Minibinder designs against an Actinomycetes methylated-DNA--protein-cysteine methyltransferase

The starting design is an 86-residue minibinder that lays two helices against the C-terminal stretch of its target, methylated-DNA--protein-cysteine methyltransferase from Actinomycetes. All structures and binding effects described here are predicted by computation, and none has been measured.

Target sequence: MTATTLNSPVGPLRVRAGARGVQEIAFATWPIGPAPDTEIDTDVTALAVRQLTEYFEHRRTEFDLPIDWSAITGFRAEVLRALHETVPFGETTTYGGLAQLCGRPDAVRVVGTIMGSNPVPIVVPCHRVLASNGMGGFGPGLEAKRRLLVLEGVLPPGLDDLDLL

Starting design: PSEMVQKLIRLLEYFQDLAPAFLEKRKIQFLEAYEARRKKGFSEKALEDFRQKYLKQREINIAEFEETIEQARQLIAEQIERDKNQ

The predicted pose of the binder on its target:
Amino acid sequence: MTATTLNSPVGPLRVRAGARGVQEIAFATWPIGPAPDTEIDTDVTALAVRQLTEYFEHRRTEFDLPIDWSAITGFRAEVLRALHETVPFGETTTYGGLAQLCGRPDAVRVVGTIMGSNPVPIVVPCHRVLASNGMGGFGPGLEAKRRLLVLEGVLPPGLDDLDLL
Amino acid sequence: PSEMVQKLIRLLEYFQDLAPAFLEKRKIQFLEAYEARRKKGFSEKALEDFRQKYLKQREINIAEFEETIEQARQLIAEQIERDKNQ
């Protein structure tokens, strides 16, 4: 067993962490990522699964988890750290706003690419990053993005969202 | 009215009650976040951009609730018609 699977309102999630922190949160239909540099830490992985469970059950709005940033460098790290630090549960930003925050207001498309390559979605909240004219993108699909935003009270629930309430 | 119609009416009423509560909670959250930013010394432009983002999202949220309420009304009307055919 190389990772732990969590059922969620946005589908099954694979969760993997090492001693330095959470390394990957992936939708279960995605390919398994490269082997980590370090062994899986079963305690850190279990902590991440517990906090994600609490989040989906409306018992947690902030994660208290170490994140393994060691494979994330350069502007990509700067953007993902800024997102993690500045956009809390129930708030959103835009690709342009995040680019501007990181001192590169012209790098809007690069920020979008970075969001699509986020190894730790939900905990590093790329679903909270919107286009100026709509939802923008999200790797597992726009329906998953919408449901996370409904869960966080950003978007109103519809008839199909009663399980999130 | 049939049991299904009664369930759909309760669903309609749920969303009618939820909409003002949701909008009020979002307003309170916005006011708290706005004041926190102001105290941290965010620029007048940043504060106004934050306010405009909230106001735009509020309009979207109102329209979403109106659509959901209308969908629930349509389900009720369709179920009433279906019950006449049984």
């Amino acid at each position: 067993m190389t990772a732990t699977t969590l059922n969620s309102p946005v589908g099954p999630l694979r969760v993997r962490a090492g001693a330095r922190g959470v390394q990957e949160i992936a939708f279960a239909t995605w390919p398994i990522g490269p082997a980590p540099d370090t062994e899986i830490d079963t305690d850190v992985t279990a902590l991440a699964v517990r906090q994600l469970t609490e989040y989906f059950e409306h018992r947690r709005t902030e994660f208290d988890l170490p994140i393994d940033w060691s494979a994330i460098t350069g502007f990509r790290a700067e953007v993902l750290r800024a997102l993690h630090e500045t956009v809390p549960f129930g708030e959103t930003t835009t690709y342009g706003g995040l680019a501007q925050l990181c001192g590169r207001p012209d790098a809007v498309r690069v920020v979008g690419t970075i969001m699509g390559s986020n190894p730790v979605p939900i905990v590093v909240p790329c679903h909270r990053v919107l286009a100026s004219n709509g939802m923008g993108g999200f790797g597992p699909g726009l329906e998953a993005k919408r449901r996370l935003l409904v869960l966080e009270g950003v978007l109103p629930p519809g008839l199909d969202d009663l399980d999130l309430l | 009215p049939s049991e299904m119609v009664q369930k759909l009416i309760r669903l309609l009423e749920y969303f009618q009650d939820l909409a003002p509560a949701f909008l009020e909670k979002r307003k309170i959250q916005f006011l708290e976040a706005y004041e926190a930013r102001r105290k941290k010394g965010f620029s007048e432009k940043a504060l106004e951009d934050f306010r405009q983002k909230y106001l735009k999202q509020r309009e979207i949220n109102i329209a979403e609730f109106e659509e959901t309420i209308e969908q629930a009304r349509q389900l009720i009307a369709e179920q009433i018609e279906r019950d006449k055919n049984q």

On the binder's helix 1, L11 touches target L159 and L162, Y14 rests against L165, and F15 lies across P157, G158, L159 and L162. L18 meets P157, and F22 covers G153, L155 and P156. R26 leans on V154 and hydrogen-bonds to the backbone of G90 and G153. From helix 2, N61, E64 and F65 surround target P156, with F65 also reaching P157, while T68 sits against G158 and L159.

Residues numbered 88 and above always belong to the target, and lower numbers are the binder's unless stated. Each design is made from, and compared with, the best one so far, called the incumbent.

Design 1. Relative to the incumbent, L18M+A33I is predicted to bind about the same. Both swaps are on helix 1. Methionine touches target P157 as leucine did, and position 33 makes no lasting contact as either alanine or isoleucine. Trading one medium-sized nonpolar side chain for another seems to leave the interface much as it was, and neither swap is kept.

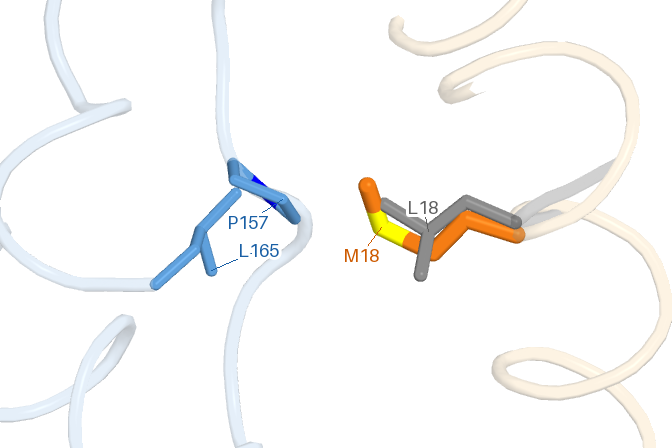
L18M beside target P157 and L165, with the old side chain in gray, the new one in orange and the target's residues in blue. Each close-up shows one of several predicted models, with close polar atoms joined by dashes; the text goes by what most predictions agree on, which may be fewer bonds.

Design 2. Y14D+L18F is flagged for a predicted loss of affinity. Aspartate at 14 gives up the tyrosine's contact with target L165 and only grazes L162. The larger F18 reaches beyond P157 to D161, L162 and L165, but the binder shifts: A21, F22 and K25 find target L165, V150 and H58 respectively, while L11 leaves L162, F15 leaves P157 and F22 leaves L155. A charge beside the target's leucines may be costly, or the new ring may displace helix 1. The starting design remains the incumbent.

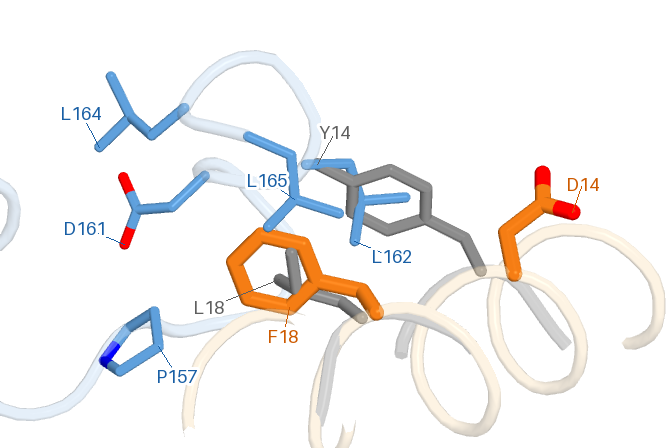
L18F and Y14D near target P157, D161, L162, L164 and L165, with the old binder superposed on the new pose.

Design 3. With R26L+L75Y, the binder is expected to grip the target far less well. Leucine at 26 still touches target G153, but its side chain cannot make arginine's hydrogen bonds to the G90 and G153 backbone. On helix 2, L75 only brushed L159, and tyrosine has no stable contact there. The pose moves, with Y14 sliding from L165 to L162, L18 from P157 to L165, and F22 losing L155. Either swap could be behind this, and both are dropped.

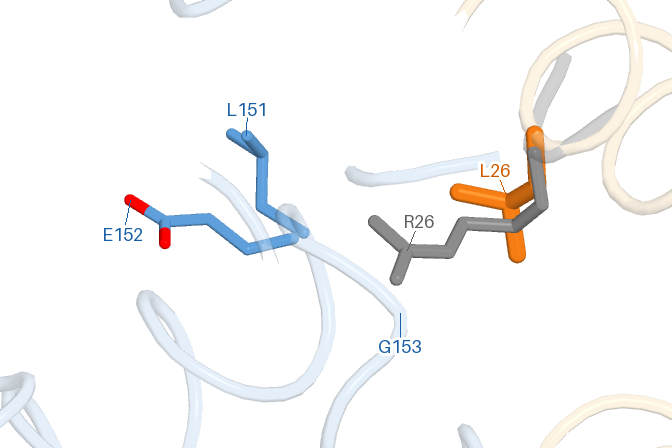
R26L near target L151, E152 and G153, with the old binder overlaid on the new pose.

Design 4. In the prediction, F65Y greatly weakens the association with the target. The phenylalanine on helix 2 lay against both target P156 and P157, whereas tyrosine touches only P156 and the binder adopts a different pose. The sole chemical change is a hydroxyl, which suggests that this site beside the prolines has neither room nor a hydrogen-bonding partner for it. F65 stays.

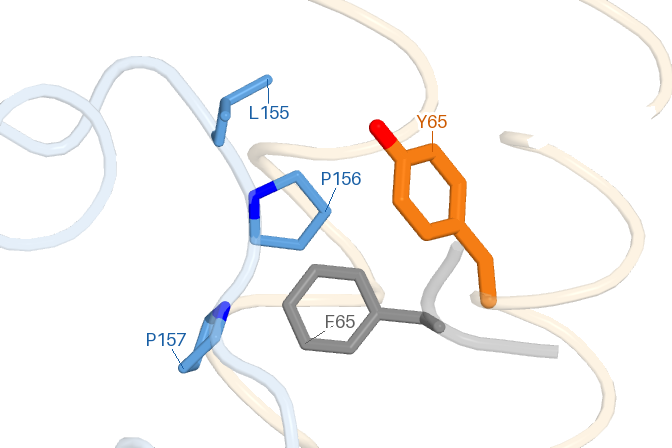
F65Y alongside target L155, P156 and P157.

Design 5. Much weaker binding is computed for F15Y+L18M. Tyrosine at 15 abandons the phenylalanine's seat on target G158, L159 and L162, moving to P156 and hydrogen-bonding to the P157 backbone. M18 loses hold of the target. As the binder shifts, K7 and L8 arrive at L162, while Y14 leaves L165 and N61 leaves P156. Since L18M was tolerated in design 1, the tyrosine is the likelier cause: its new hydrogen bond apparently cannot repay the lost nonpolar packing. The pair is discarded.

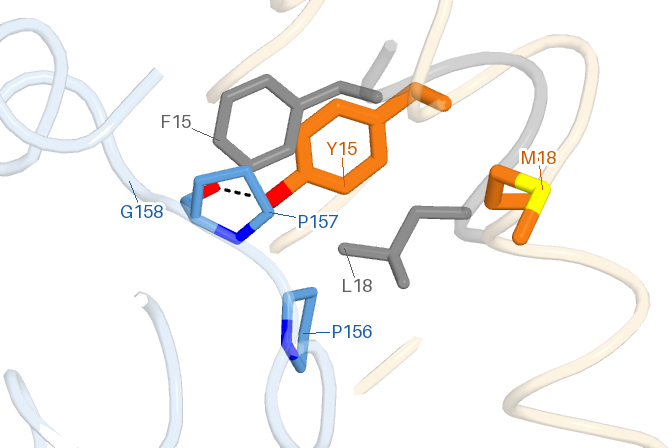
F15Y and L18M near target P156, P157 and G158, with the old binder superposed on the new pose.

Design 6. The F15Y+F22L variant is predicted to bind far less strongly. Y15 again bonds to the target's P157 backbone and lies on the prolines, away from L159 and L162. The smaller L22 keeps P156 but no longer covers G153 or L155. The pose shifts, and L18, R26 and N61 come off P157, V154 and P156 respectively. The repeated pattern strengthens the case against a hydroxyl at 15 and leaves the cost of F22L uncertain. The incumbent is unchanged.

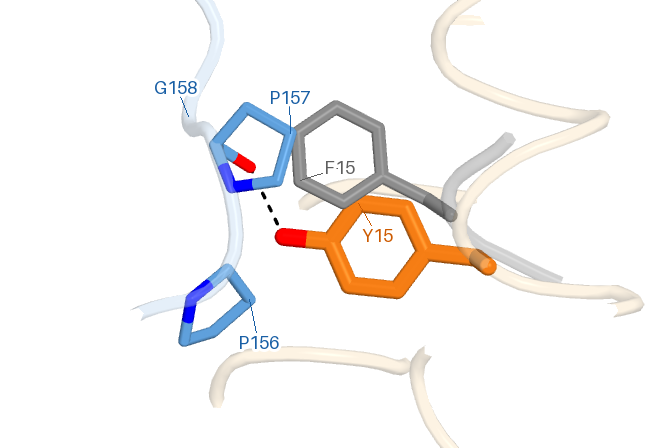
F15Y near target P156, P157 and G158, with the old binder aligned to the new pose.

Design 7. Compared with the incumbent, R26E is expected to bind about equally well. Glutamate loses the hydrogen bonds to target G90 and G153 and the contact with V154, and forms nothing lasting in their place. The contacts do not explain this tolerance, though such bonds may gain little over bonds to water. Their loss alone is therefore unlikely to account for design 3, where the nonpolar L26 or the bulky Y75 may have mattered more. R26 is retained.

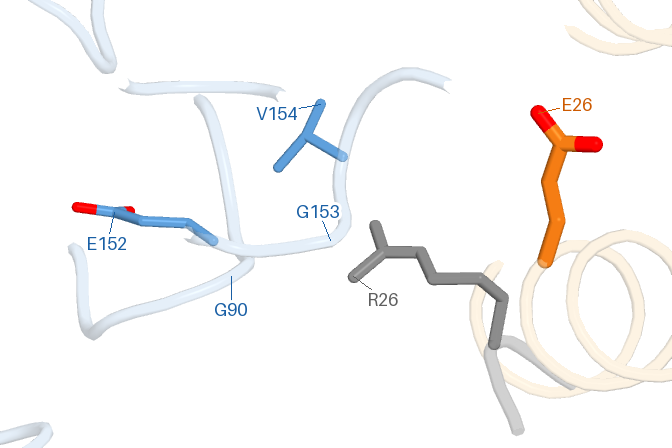
R26E with target G90, E152, G153 and V154.

Design 8. L18I+L75Q is flagged as making little difference to predicted affinity. The branched isoleucine only skims target P157, where leucine made fuller contact, and glutamine at 75 brushes L159 as lightly as leucine did. Both positions seem to lie at the rim of the interface, where modest changes of shape or polarity cost little. Neither swap is carried forward.

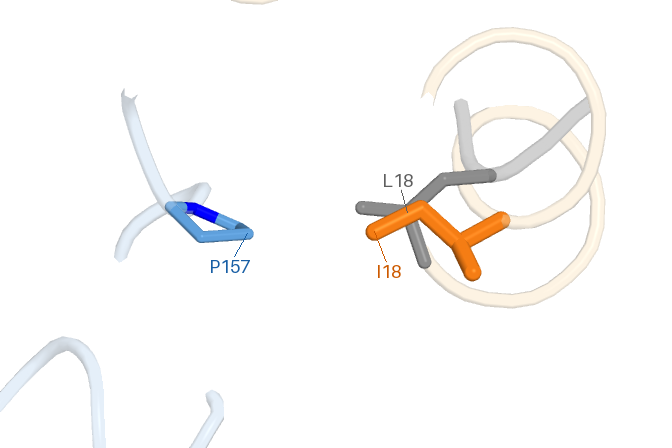
L18I next to target P157.

Design 9. With A72I, the modelled binder grips the target better. Alanine at this helix 2 position hardly reached target L159, and the longer isoleucine settles against it. This is the only swap, and it plausibly works by filling a gap and shielding more of the leucine from water. The design becomes the incumbent.

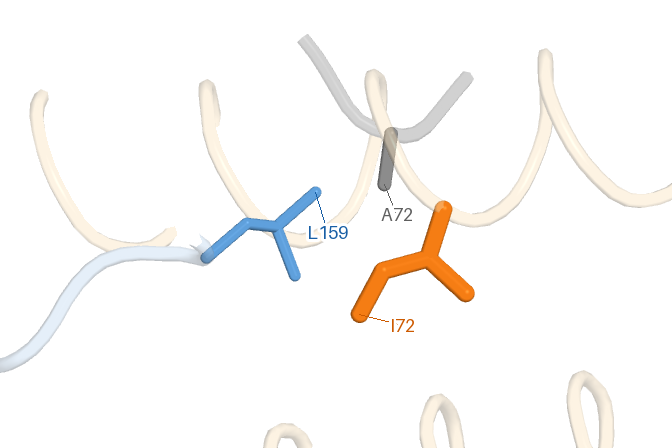
A72I next to target L159.

Design 10. Relative to the new incumbent, A33R+E64L strengthens the predicted association. Alanine at 33 had no lasting contact, but arginine reaches the target's loop at F89 to E91, hydrogen-bonding to the F89 and G90 backbone and forming a salt bridge with E91. R37 now also pairs with E91, and K53 bonds to the T92 backbone. On helix 2, L64 keeps the glutamate's contact with P156 while offering the proline ring a more nonpolar surface, and F65 slips off P157. The polar network is the most visible change, but either swap may contribute. Both join A72I in the incumbent.

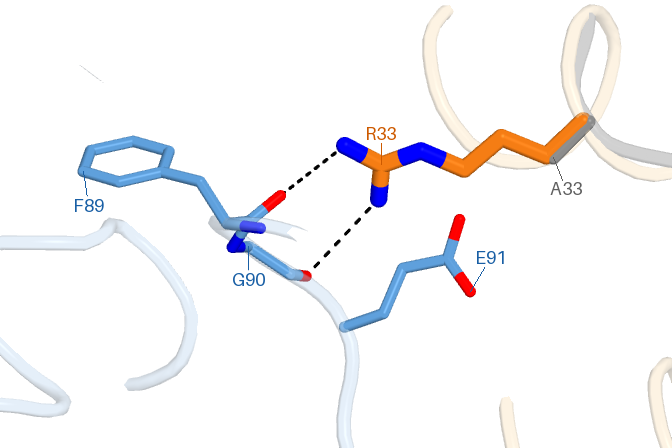
A33R near target F89, G90 and E91, with the old binder superposed on the new pose.

Design 11. The computed result for R33Y+N61A is weaker binding. Tyrosine lies against target P88 and E91 and keeps a hydrogen bond to the F89 backbone, but loses the G90 bond and the salt bridge. Alanine at 61 still touches P156, without the hydrogen bond that asparagine makes to the V154 backbone in the incumbent. Q29 gains contact with G90 and F65 regains P157, yet this extra packing seems not to replace the polar interactions. The two losses cannot be separated, and R33 and N61 stay.

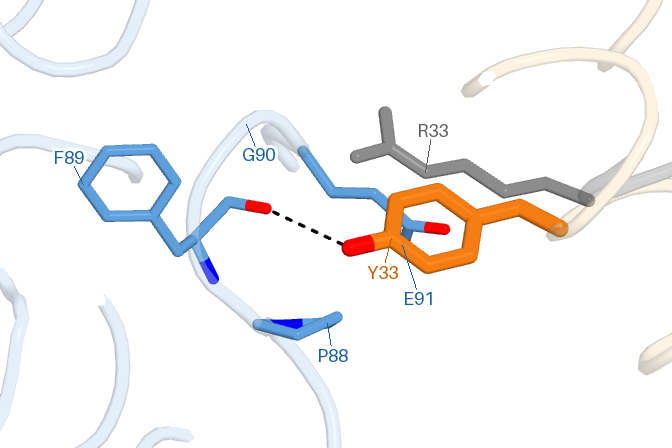
R33Y with target P88, F89, G90 and E91.

Design 12. The Y14F+L23F variant is expected to bind more strongly. F14 rests on target L165 just as tyrosine did, position 23 on helix 1 has no lasting target contact before or after, and R33 loses its bond to G90. The contacts offer no clear reason for the gain. A ring without a hydroxyl may suit the leucine better, or F23 may steady the binder's own fold. Both swaps enter the incumbent.

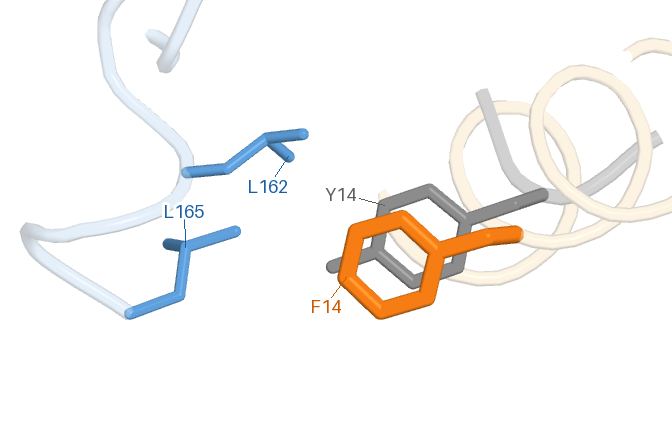
Y14F beside target L162 and L165.

Design 13. Against this incumbent, F15D+T68S is predicted to bind worse. Aspartate only grazes target P157, vacating the patch that phenylalanine covered from P157 to L162. Serine at 68 lacks threonine's methyl group and loses L159. F14 picks up L162, but L18 comes off P157. Both swaps take nonpolar surface away from L159, which probably explains the decline, and neither is kept.

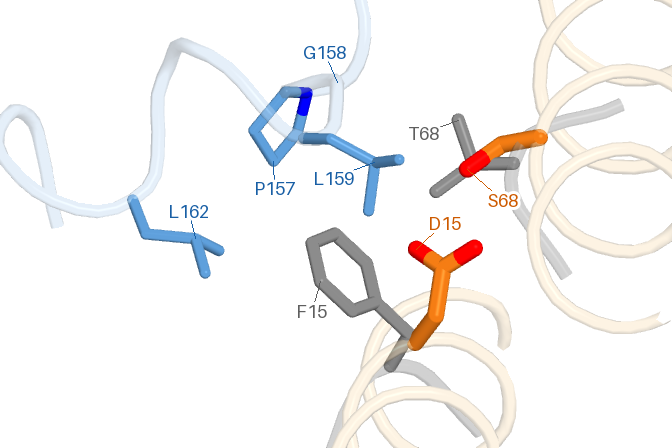
F15D and T68S with target P157, G158, L159 and L162.

Design 14. L75K is flagged as roughly neutral for predicted affinity. Lysine makes fuller contact with target L159 than leucine did, presumably through the hydrocarbon part of its side chain. Together with the glutamine in design 8, this suggests an exposed position that accepts flexible polar residues and adds little. L75 stays.

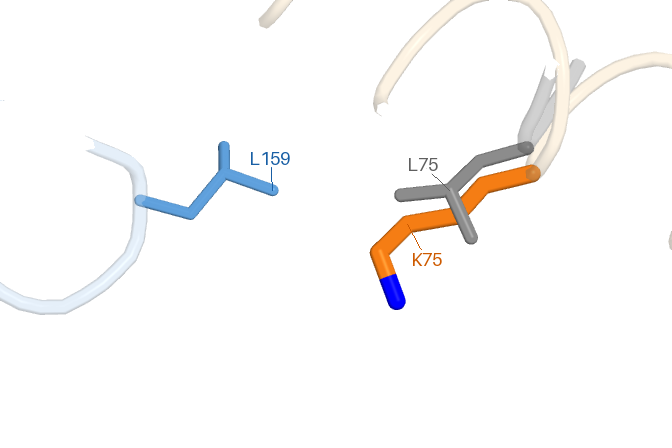
L75K next to target L159.

Design 15. With F22M+R33Q, the binder is predicted to hold the target far less well. No reliable pose emerges, so the new contacts cannot be read. The swaps remove the ring that covered target G153, L155 and P156 and the charge that paired with E91. Weakening both parts of the site at once may leave too little to fix the binder's position, though the share of each swap is unknown. Both are rejected.

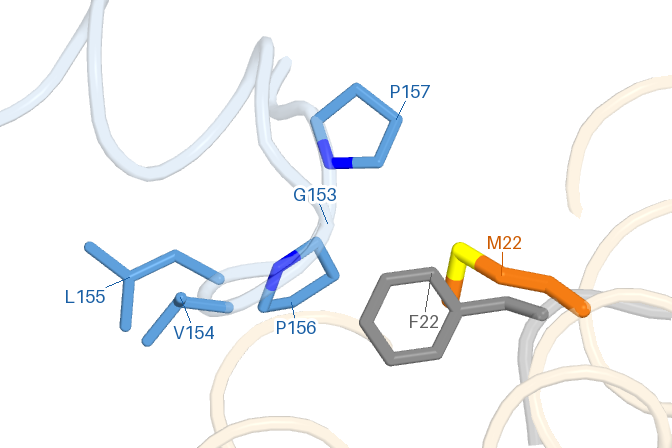
F22M near target G153, V154, L155, P156 and P157, with the variant overlaid on the earlier design's pose.

Design 16. Relative to the incumbent, R37Y weakens the modelled association. Tyrosine at this helix 1 position still reaches target E91, but with a neutral hydrogen bond in place of arginine's salt bridge. As the only swap, it suggests that positive charge beside this glutamate is worth more than a hydrogen-bond donor alone. R37 is retained.

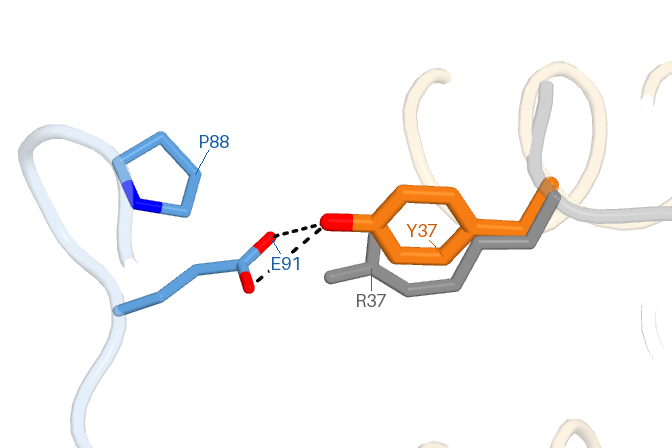
R37Y with target P88 and E91.

Design 17. Much weaker binding is computed for F15V+R37H. Valine is nonpolar but too short to span target P157 to L162, and only brushes L162. Histidine, shorter than arginine and mostly uncharged, loses E91. L18 also leaves P157 and R33 loses its bond to F89, while F22 and R26 touch V154 and F65 regains P157. The result fits the earlier losses at positions 15 and 37, without showing which matters more. The incumbent stands.

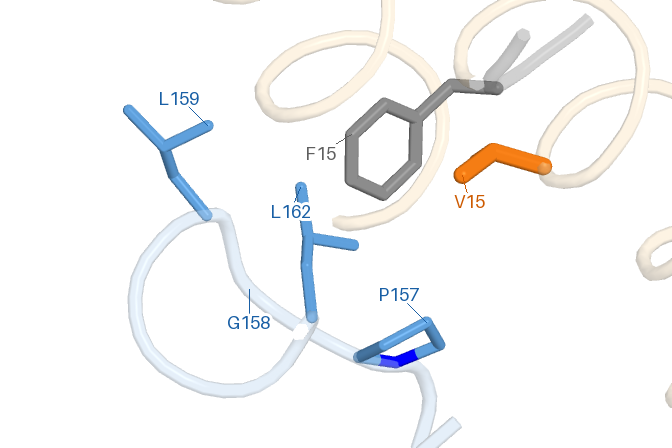
F15V with target P157, G158, L159 and L162.

The best design overall is design 12, which carries Y14F+L23F+A33R+E64L+A72I. It is predicted to bind far better than the starting design, and its interface is modelled with confidence.

Final design: PSEMVQKLIRLLEFFQDLAPAFFEKRKIQFLERYEARRKKGFSEKALEDFRQKYLKQREINIALFEETIEQIRQLIAEQIERDKNQ

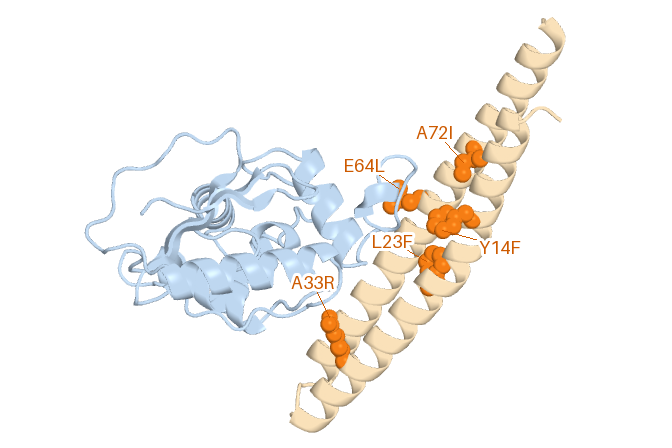
The final complex, with the target in pale blue, the binder in pale orange and the side chains that differ from the start as orange spheres.

The predictions favor a binder that covers the target's largely nonpolar stretch from G153 to L165 with close-fitting hydrophobic side chains. Phenylalanine suits position 15, across P157 to L162, and position 65, against P156. It is also the best-supported choice at 22, although that position was only changed alongside others. Isoleucine at 72 improves predicted binding at L159, next to T68. F14 against L165, L64 against P156 and F23 away from the target all belong to favorable pairs, with their individual contributions unresolved.

At the target's F89 to T92 loop, the predictions favor long, positively charged side chains. R33 and R37 pair with E91, supported by F50 against that glutamate and by backbone hydrogen bonds from R33 to F89, K53 to T92 and N61 to V154. There is more freedom at 18 (leucine, methionine or isoleucine) and 75 (leucine, glutamine or lysine), and 26 accepts glutamate in the starting design.

The predictions argue against adding a hydroxyl to the ring at 15 or 65, putting a small or charged residue at 15, and removing the positive charges near E91. Aspartate at 14, leucine at 26 and aromatic rings at 18 or 75 also call for caution, since each appears only in a pair that moves the pose and lowers predicted affinity.